# Nanobody variants against a bacterial peroxiredoxin family protein

The target, a bacterial peroxiredoxin family protein: MSDRVSTPDNRVVVFLHSGEYDRVHQGLSIAAAATAAGRRVEVYLFWWALERFLLDRLDEPDFAGREDVADRFEARGMPTVRALLEHVRDSGLGTVAGCTGSLGALGSESKAGDSGIDVWLGWSAILQRTAGVADRFYL

The starting nanobody, numbered sequentially along the chain: DVQLQESGGGLVQAGGSLRLSCAASGSLSDFDVVGWWRQAPGKEREFVARINRNGRTTLADSVKGRFTISIDSAENTLALQMNRLKPEDTAVYYCFALDEGAYWGQGTQVTVSS

Computed backbone of the complex, before any changes:
């Protein structure tokens, strides 16, 4: 009852499911902002978001049907998903976890070791670790 | 409860080497990430190096080729080997570990004289 607790309840948790560049970018923008505010952040990757990481497609602003947006994105020097991820990692406050169920469903186990993903967890573990986190985002 | 204790800091001349160690009260293999950051007087803290649970290491550009990070599983210690030290490396070096929480050591002073 009187234990000193680290600040896991001040964490920001971002669940990334969609593989679309704009959604992954938004999720990592939230994560980067959280680390800049001194908060611990956990990014969890599922399905198509996980696949984008496994294929290392972090510099491909592939806004389907909107090449004008992609061109403007580059021309204005907006940070890529990779740049945002690097900020999150360089803060010392951010981790990226991959879902083992999604990894299995994608058949991509051979890519797991080279992916840059920090830890592999199933949903049972993810539920236990994220219990009680107030700031959680699903994209 | 997680406790981290750094050791190995000191005064060294430019071009010299130091090896920092971090002892943890719990198994280092239970964390998602362990690593080192540093803070020079009057500056914001700066990432130095990390190891994730897969054994992949990441080092800051400013220390690549000069610093090496490793885990000694038998002794349950995290190490930072610092070679070709520069005055710019002068800082308090902190061990950190991340799981659901973030845990930081008390720090060890590294001073590199020119």
């Amino acid at each position: 009852m009187s234990d000193r607790v680290s600040t896991p309840d001040n964490r920001v948790v971002v669940f990334l499911h969609s593989g679309e560049y704009d959604r992954v970018h938004q999720g990592l923008s939230i994560a980067a902002a959280a680390t800049a505010a001194g908060r611990r952040v956990e990014v969890y990757l599922f399905w198509w978001a996980l696949e984008r990481f496994l294929l290392d497609r972090l510099d491909e602003p592939d806004f389907a049907g909107r090449e004008d947006v992609a061109d403007r994105f580059e021309a204005r020097g907006m940070p890529t998903v990779r740049a945002l991820l690097e900020h999150v990692r360089d803060s010392g406050l951010g981790t990226v976890a991959g879902c083992t169920g999604s990894l299995g469903a994608l058949g991509s186990e051979s890519k797991a070791g080279d992916s840059g993903i920090d830890v592999w967890l199933g949903w049972s573990a993810i539920l236990q670790r994220t219990a009680g986190v107030a700031d959680r985002f699903y994209l | 409860d997680v406790q981290l204790q750094e050791s190995g800091g000191g005064l060294v001349q430019a071009g010299g080497s130091l090896r920092l160690s971090c002892a943890a009260s719990g198994s280092l293999s239970d964390f998602d990430v362990v690593g080192w950051w540093r803070q020079a007087p009057g500056k914001e803290r700066e990432f130095v190096a990390r190891i994730n649970r897969n054994g992949r290491t990441t080092l800051a550009d400013s220390v690549k080729g000069r610093f090496t990070i490793s885990i000694d599983s038998a002794e349950n210690t995290l190490a930072l080997q610092m070679n070709r030290l520069k005055p710019e490396d002068t800082a308090v070096y902190y061990c950190f570990a991340l799981d659901e929480g973030a845990y930081w050591g008390q720090g060890t002073q590294v001073t590199v004289s020119s």

Nothing here was measured; all structures and effects on binding are computational predictions.

## Tyr103Leu

With Tyr103Leu, predicted binding deteriorated versus the running best, at this point the starting nanobody. Tyr103, in CDR3, had only grazed the target's Ser6, yet the leucine variant could not be placed reliably on the target. So marginal a contact did not explain the loss.

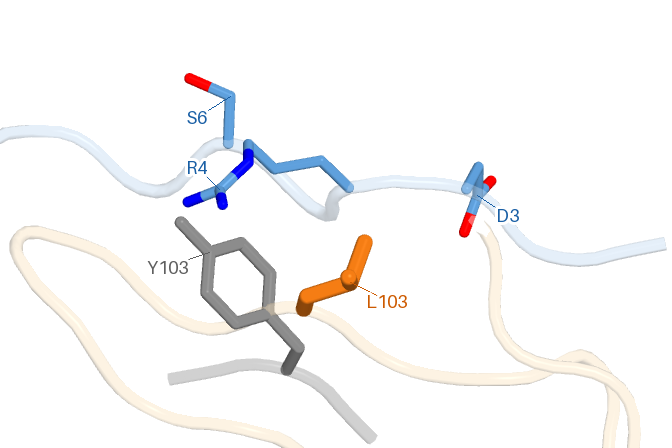
Tyr103Leu near target Asp3, Arg4 and Ser6, with the old side chain gray, the new one orange and target residues blue. These views use one predicted model apiece and draw its polar contacts as dashes; only those that persist from model to model count as bonds in the text.

## Asp32Tyr/Tyr103Ser

The predicted effect of Asp32Tyr/Tyr103Ser was strongly detrimental. Asp32, in CDR1, had rested against the target's Val119 and formed a salt bridge with its Arg129. The variant's placement was uncertain. Losing that charge pair was a plausible cause, though the shrinking of residue 103 could also have contributed.

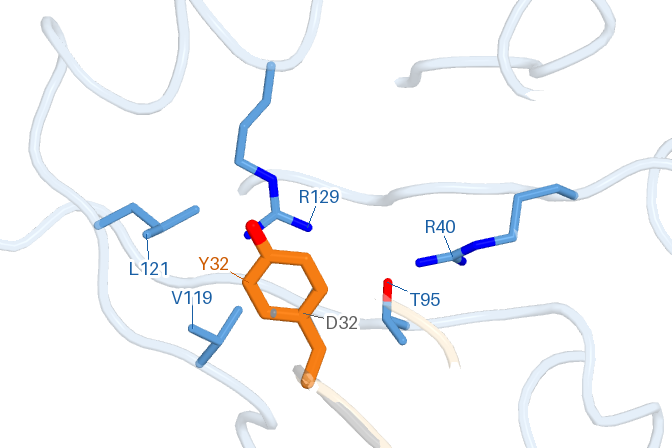
Asp32Tyr laid onto the earlier pose, with target Val119 and Arg129.

## Arg50Tyr

Carrying Arg50Tyr, the modelled complex appeared less stable than the running best. Arg50, in CDR2, had formed a salt bridge with target Asp118 and a hydrogen bond to the Gly94 backbone, while lying against the like-charged Arg89. Tyrosine gave no dependable binding mode, suggesting that the salt bridge outweighed any repulsion.

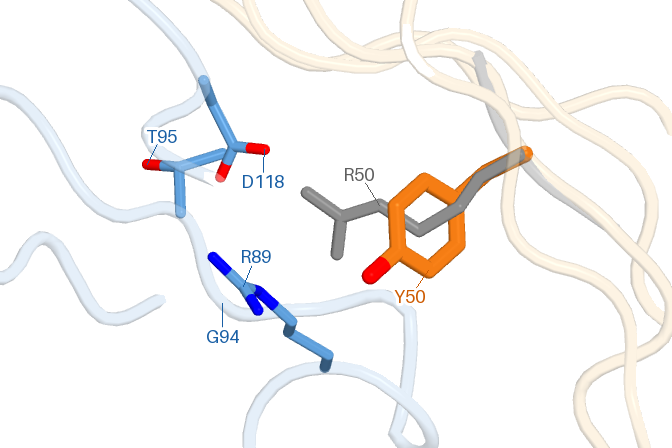
Arg50Tyr laid onto the earlier pose, with target Arg89, Gly94 and Asp118.

## Asn52Lys

Once Asn52Lys was introduced, the nanobody was predicted to be a much weaker binder. Asn52, in CDR2, had sat against target Asp118 and hydrogen-bonded to it. Lysine offered a complementary charge but left the docking uncertain, perhaps because it was too long to reproduce that close-range bond.

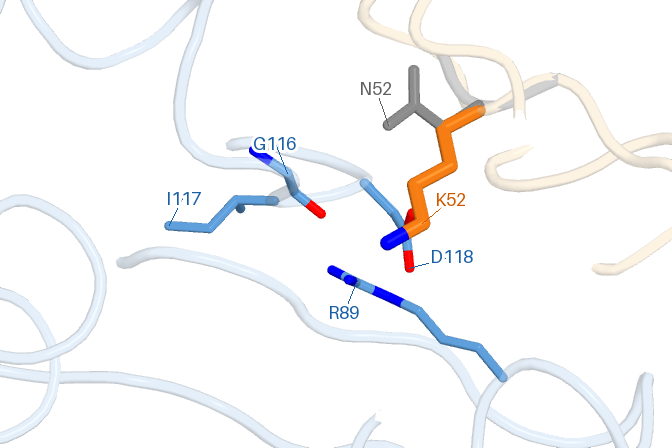
Asn52Lys laid onto the earlier pose, with target Gly116, Ile117 and Asp118.

## Phe96Tyr/Leu98Arg/Glu100Val

With Phe96Tyr/Leu98Arg/Glu100Val, computed binding deteriorated sharply. In CDR3, Phe96 had touched target Gly92, Leu98 had nestled among Arg40, Gly92, Leu93 and Thr95, and Glu100 had lain against Arg11 and Arg129. No convincing arrangement emerged. Adding a positive charge and removing a negative one beside these arginines probably hurt, but the mutations were not separated.

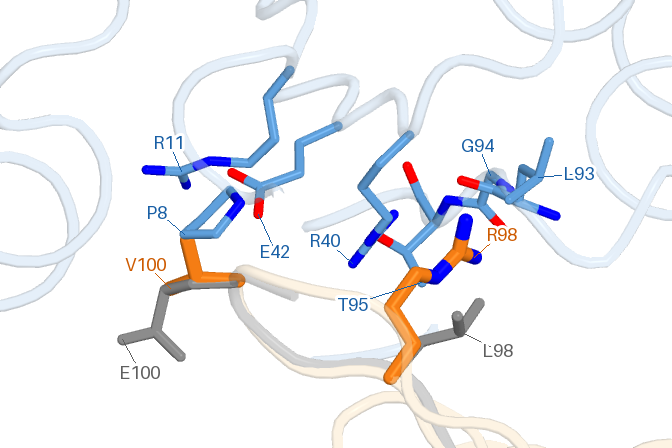
Leu98Arg and Glu100Val laid onto the earlier pose, with target Arg11, Arg40 and Leu93.

## Val33Ile/Arg50Phe

The predicted effect of Val33Ile/Arg50Phe was very unfavorable. Val33, in CDR1, had fitted against target Thr95 and Asp118. The variant, whose position was unresolved, added bulk there and again removed the binder's Arg50 salt bridge, so both mutations may have disturbed the surroundings of Asp118.

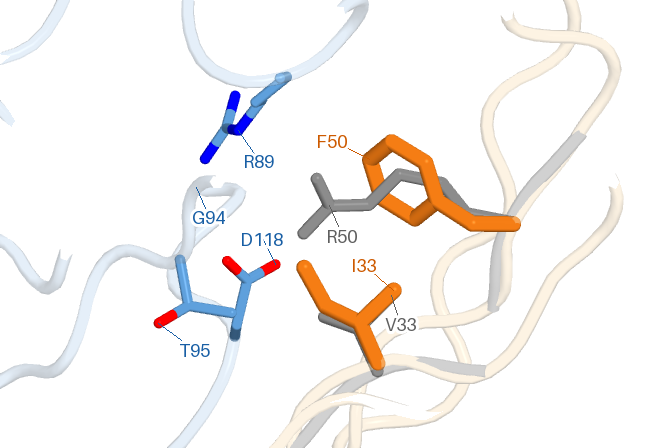
Val33Ile and Arg50Phe laid onto the earlier pose, with target Arg89, Thr95 and Asp118.

## Val33His/Leu98Tyr

Carrying Val33His/Leu98Tyr, the modelled complex appeared far less stable. Both original aliphatic side chains had touched target Thr95, and both became larger, more polar rings. Crowding was a reasonable guess, although the model was too uncertain to show it.

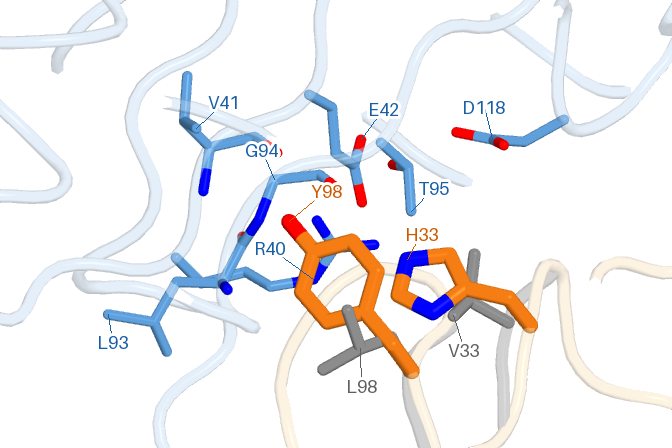
Val33His and Leu98Tyr laid onto the earlier pose, with target Arg40, Leu93, Thr95 and Asp118.

## Asn52Ser/Leu98Tyr/Ala102Gly

Once Asn52Ser/Leu98Tyr/Ala102Gly was introduced, the nanobody was expected to bind more weakly. Ala102, in CDR3, had only brushed target Ser6, Arg40 and Leu93. The variant also shortened a hydrogen-bond partner of target Asp118 and enlarged residue 98. Without a trustworthy pose, no single cause stood out.

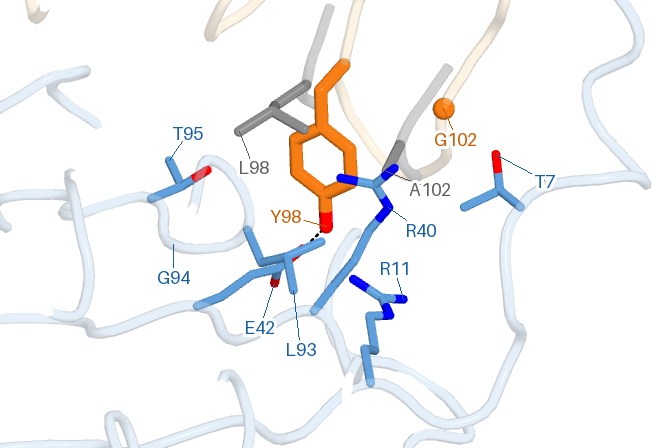
Leu98Tyr and Ala102Gly, with target Arg40, Leu93 and Thr95.

## Phe96Tyr/Leu98Pro

With Phe96Tyr/Leu98Pro, predicted binding fell below the running best, and the docking was again doubtful. Tyrosine added a hydroxyl to the ring that had met target Gly92. Proline may have bent CDR3 or given up leucine's reach toward target Leu93 and Thr95.

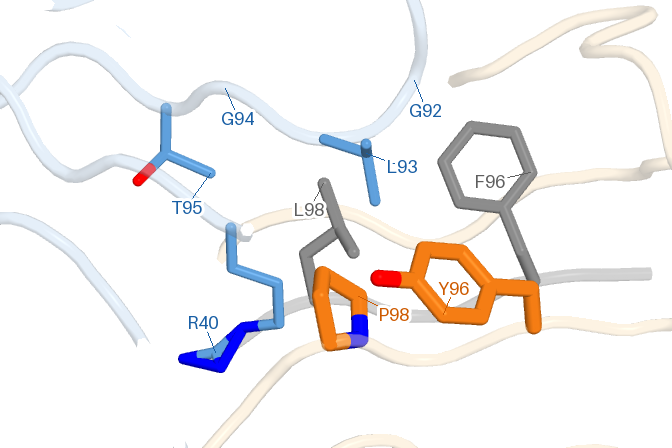
Phe96Tyr and Leu98Pro, with target Gly92, Leu93 and Thr95.

## Ser29Leu/Arg56Phe/Ala102Glu

The predicted effect of Ser29Leu/Arg56Phe/Ala102Glu was strongly favorable, and this variant became the running best. In CDR2, Arg56 had hydrogen-bonded to the backbone of target Gly113 and Asp114 and paired with the Asp114 charge. Phe56 instead lay against Arg89 and Gly116, a setting that can suit a flat ring. Glu102 gained a salt bridge with target Arg40, while CDR1 residue 29 made no lasting contact before or after.

The pose shifted too. Framework Trp37 reached target Leu93, and Phe47 reached Ser91 and Gly92. The binder's Arg50 left target Arg89, Phe96 left Gly92, and Asn54 lost its hydrogen bond to the Ile117 backbone. The gain belonged to the mutations as a set.

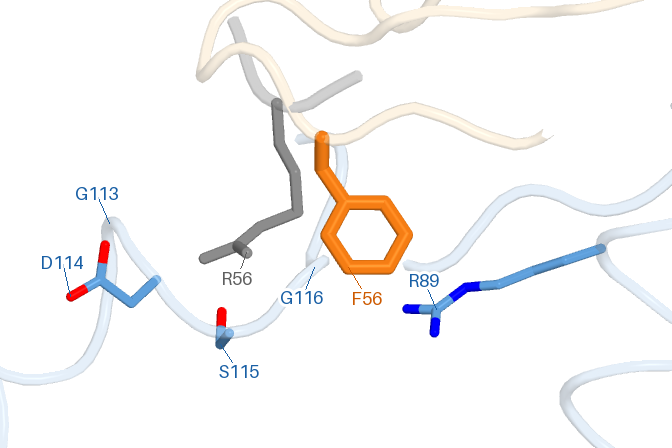
Arg56Phe, with target Arg89, Gly113, Asp114 and Gly116.

## Phe56Arg/Glu100Asp/Glu102Ala

Carrying Phe56Arg/Glu100Asp/Glu102Ala, the modelled complex appeared much less stable than the new running best and had no well-defined pose. The variant undid the ring against target Arg89 and the salt bridge to Arg40, and shortened Glu100, which by now paired with target Arg129. Leu29 remained, so it was evidently not sufficient in this setting.

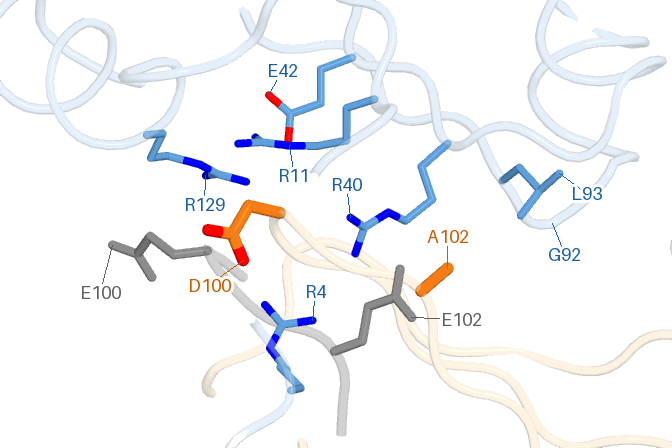
Glu100Asp and Glu102Ala, with target Arg40 and Arg129.

## Tyr103Val

Once Tyr103Val was introduced, predicted binding became much weaker. Tyrosine had skimmed target Asp3 and Arg4, whereas valine skimmed only Arg4, and the binder's Glu100 lost its salt bridge with Arg129. A short, branched side chain may have supported CDR3 poorly, but the direct contacts explained little.

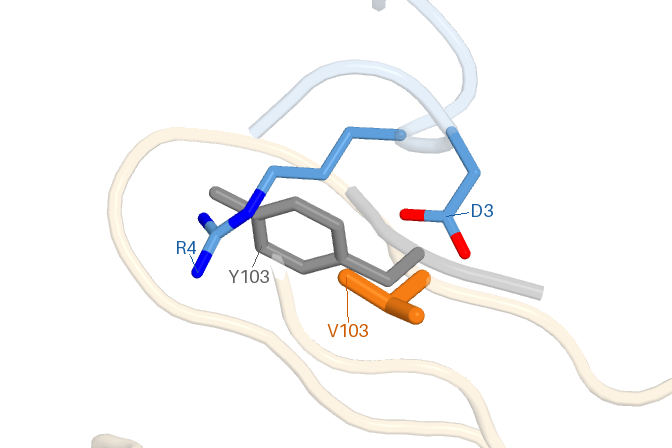
Tyr103Val, with target Asp3 and Arg4.

## Thr58Ser

With Thr58Ser, computed binding improved, and the mutation was carried forward. Threonine and serine at this CDR2 position both leaned against target Arg89. Dropping a methyl group may have eased the fit, though the unchanged contact gave no clear reason.

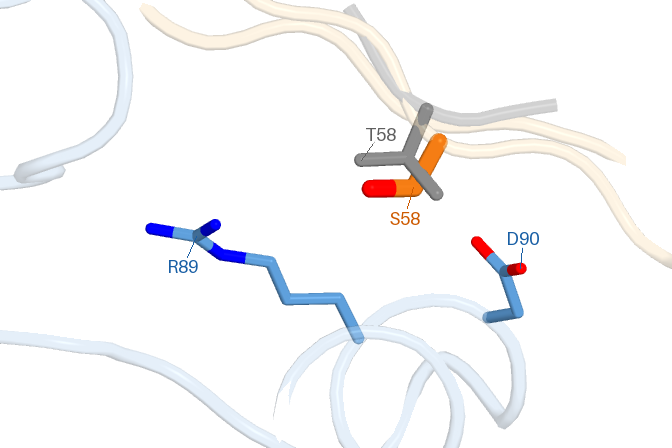
Thr58Ser, with target Arg89 and Asp90.

## Asp32Tyr/Val33Leu/Asn52Val

The predicted effect of Asp32Tyr/Val33Leu/Asn52Val was severely detrimental, and the binding mode became uncertain. The variant removed the charge facing target Arg129, enlarged a side chain touching Asp118, and replaced a hydrogen-bond partner of Asp118 with hydrocarbon. Those charged target residues were probably left poorly satisfied.

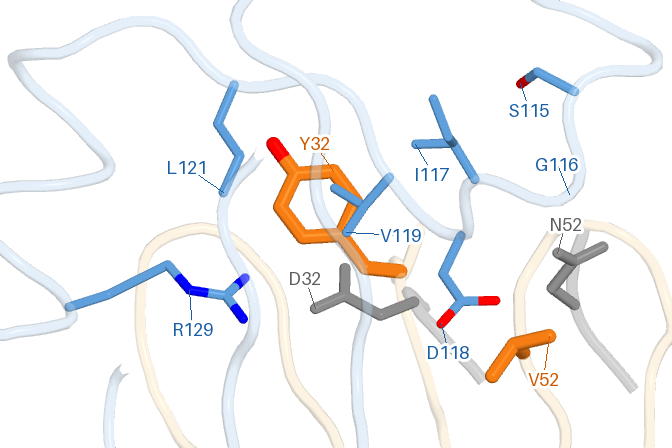
Asp32Tyr and Asn52Val, with target Asp118, Val119 and Arg129.

## Glu100Asp/Tyr103Leu

Carrying Glu100Asp/Tyr103Leu, the modelled complex appeared more stable, and this variant became the running best. Asp100 still touched target Arg129, but without the salt bridge. Where Tyr103 had held no consistent contact, Leu103 settled against target Ser2 and Arg4. The binder's Gln3 and Leu4 gained hydrogen bonds to Ser2, and its Asp99 formed a salt bridge with Arg4.

Better engagement of the target's N-terminus probably outweighed the lost charge pair. Both mutations had appeared in losing variants, Tyr103Leu on its own, so their value seemed to depend on each other or on the shifted pose.

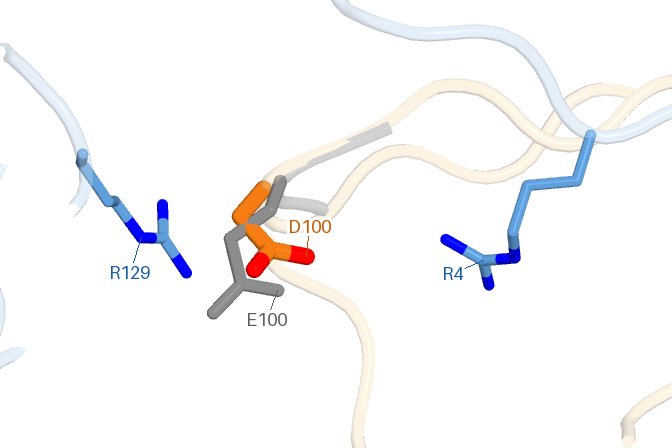
Glu100Asp, with target Arg4 and Arg129.

## Arg50Val/Leu59Gln/Gly101Asp

Once Arg50Val/Leu59Gln/Gly101Asp was introduced, the nanobody was predicted to be a far weaker binder, with no reliable placement. Leu59 had only brushed target Asp90, and Gly101 had lightly touched Arg4, Val5 and Thr7. Losing the Arg50 salt bridge to target Asp118 was the likeliest cause, though replacing glycine may also have strained CDR3.

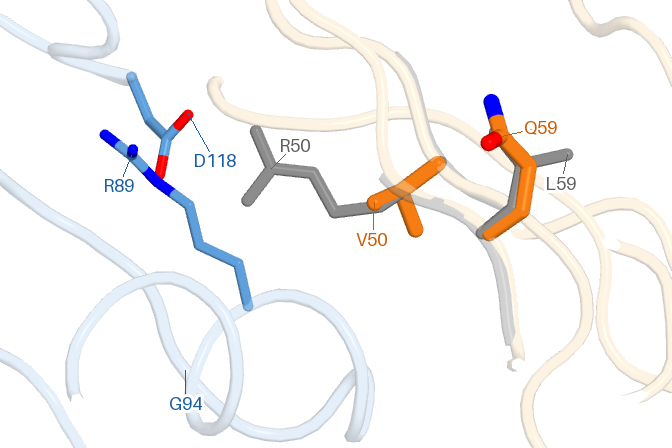
Arg50Val and Leu59Gln laid onto the earlier pose, with target Arg89, Gly94 and Asp118.

## Asp32Asn/Leu103Gly

With Asp32Asn/Leu103Gly, predicted binding deteriorated steeply and the pose became doubtful. Asparagine kept aspartate's shape but lacked the charge to pair with target Arg129, while glycine removed the side chain lying against Ser2 and Arg4. Either could have been responsible.

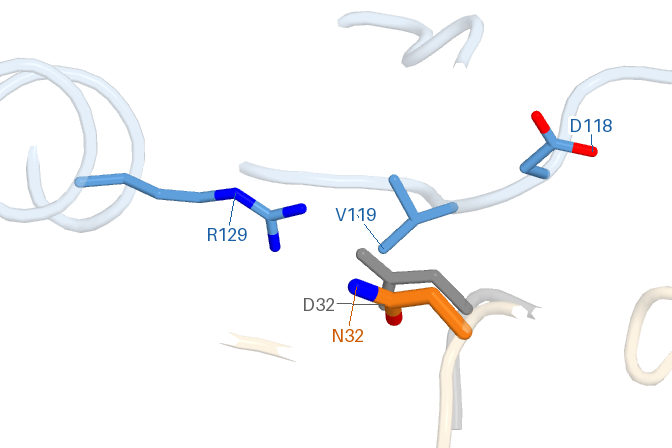
Asp32Asn, with target Asp118, Val119 and Arg129.

## The final design and what the target wants

The best design carried Ser29Leu/Arg56Phe/Thr58Ser/Glu100Asp/Ala102Glu/Tyr103Leu. It was predicted to bind far better than the start, with a confidently modelled interface.

Its sequence: DVQLQESGGGLVQAGGSLRLSCAASGSLLDFDVVGWWRQAPGKEREFVARINRNGFTSLADSVKGRFTISIDSAENTLALQMNRLKPEDTAVYYCFALDDGELWGQGTQVTVSS

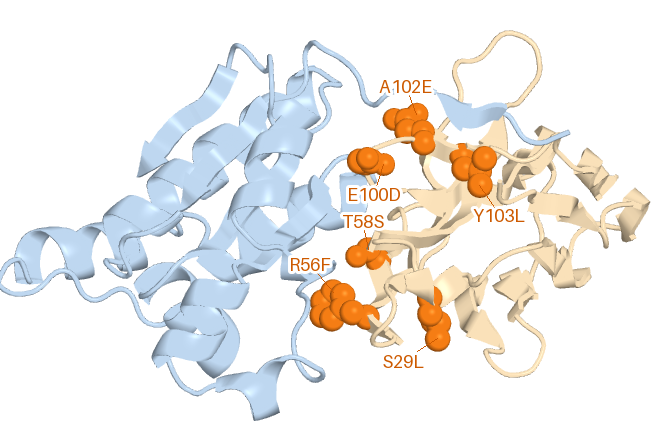
The final complex, with the target pale blue, the binder pale orange and side chains that differ from the start as orange spheres.

The predictions favored surrounding target Asp118 with the binder's positive Arg50, a compact hydrogen-bonding Asn52 and a small Val33, with Arg53 bonding to its backbone. They favored acidic side chains opposite the target's arginines: Asp32 for Arg129, Glu102 for Arg40 and Asp99 for Arg4. Target Arg89 was best met by an aromatic ring at 56 and a small serine at 58.

The framework contributed as well. Trp37 and Phe47 covered the target stretch from Asp90 to Leu93, and Lys64 paired with Glu86 and Asp90. The target's N-terminus offered backbone hydrogen bonds to binder residues 3, 4, 102 and 104, and accommodated Leu103 in the later pose, alongside Asp100.

The predictions argued against removing the charge at binder position 32 or 50, replacing Asn52, enlarging Val33, exchanging Leu98 for arginine, tyrosine or proline, and putting valine, serine or glycine at 103. Only Arg50Tyr, Asn52Lys and Tyr103Val among these were tested alone, so the other warnings are less certain.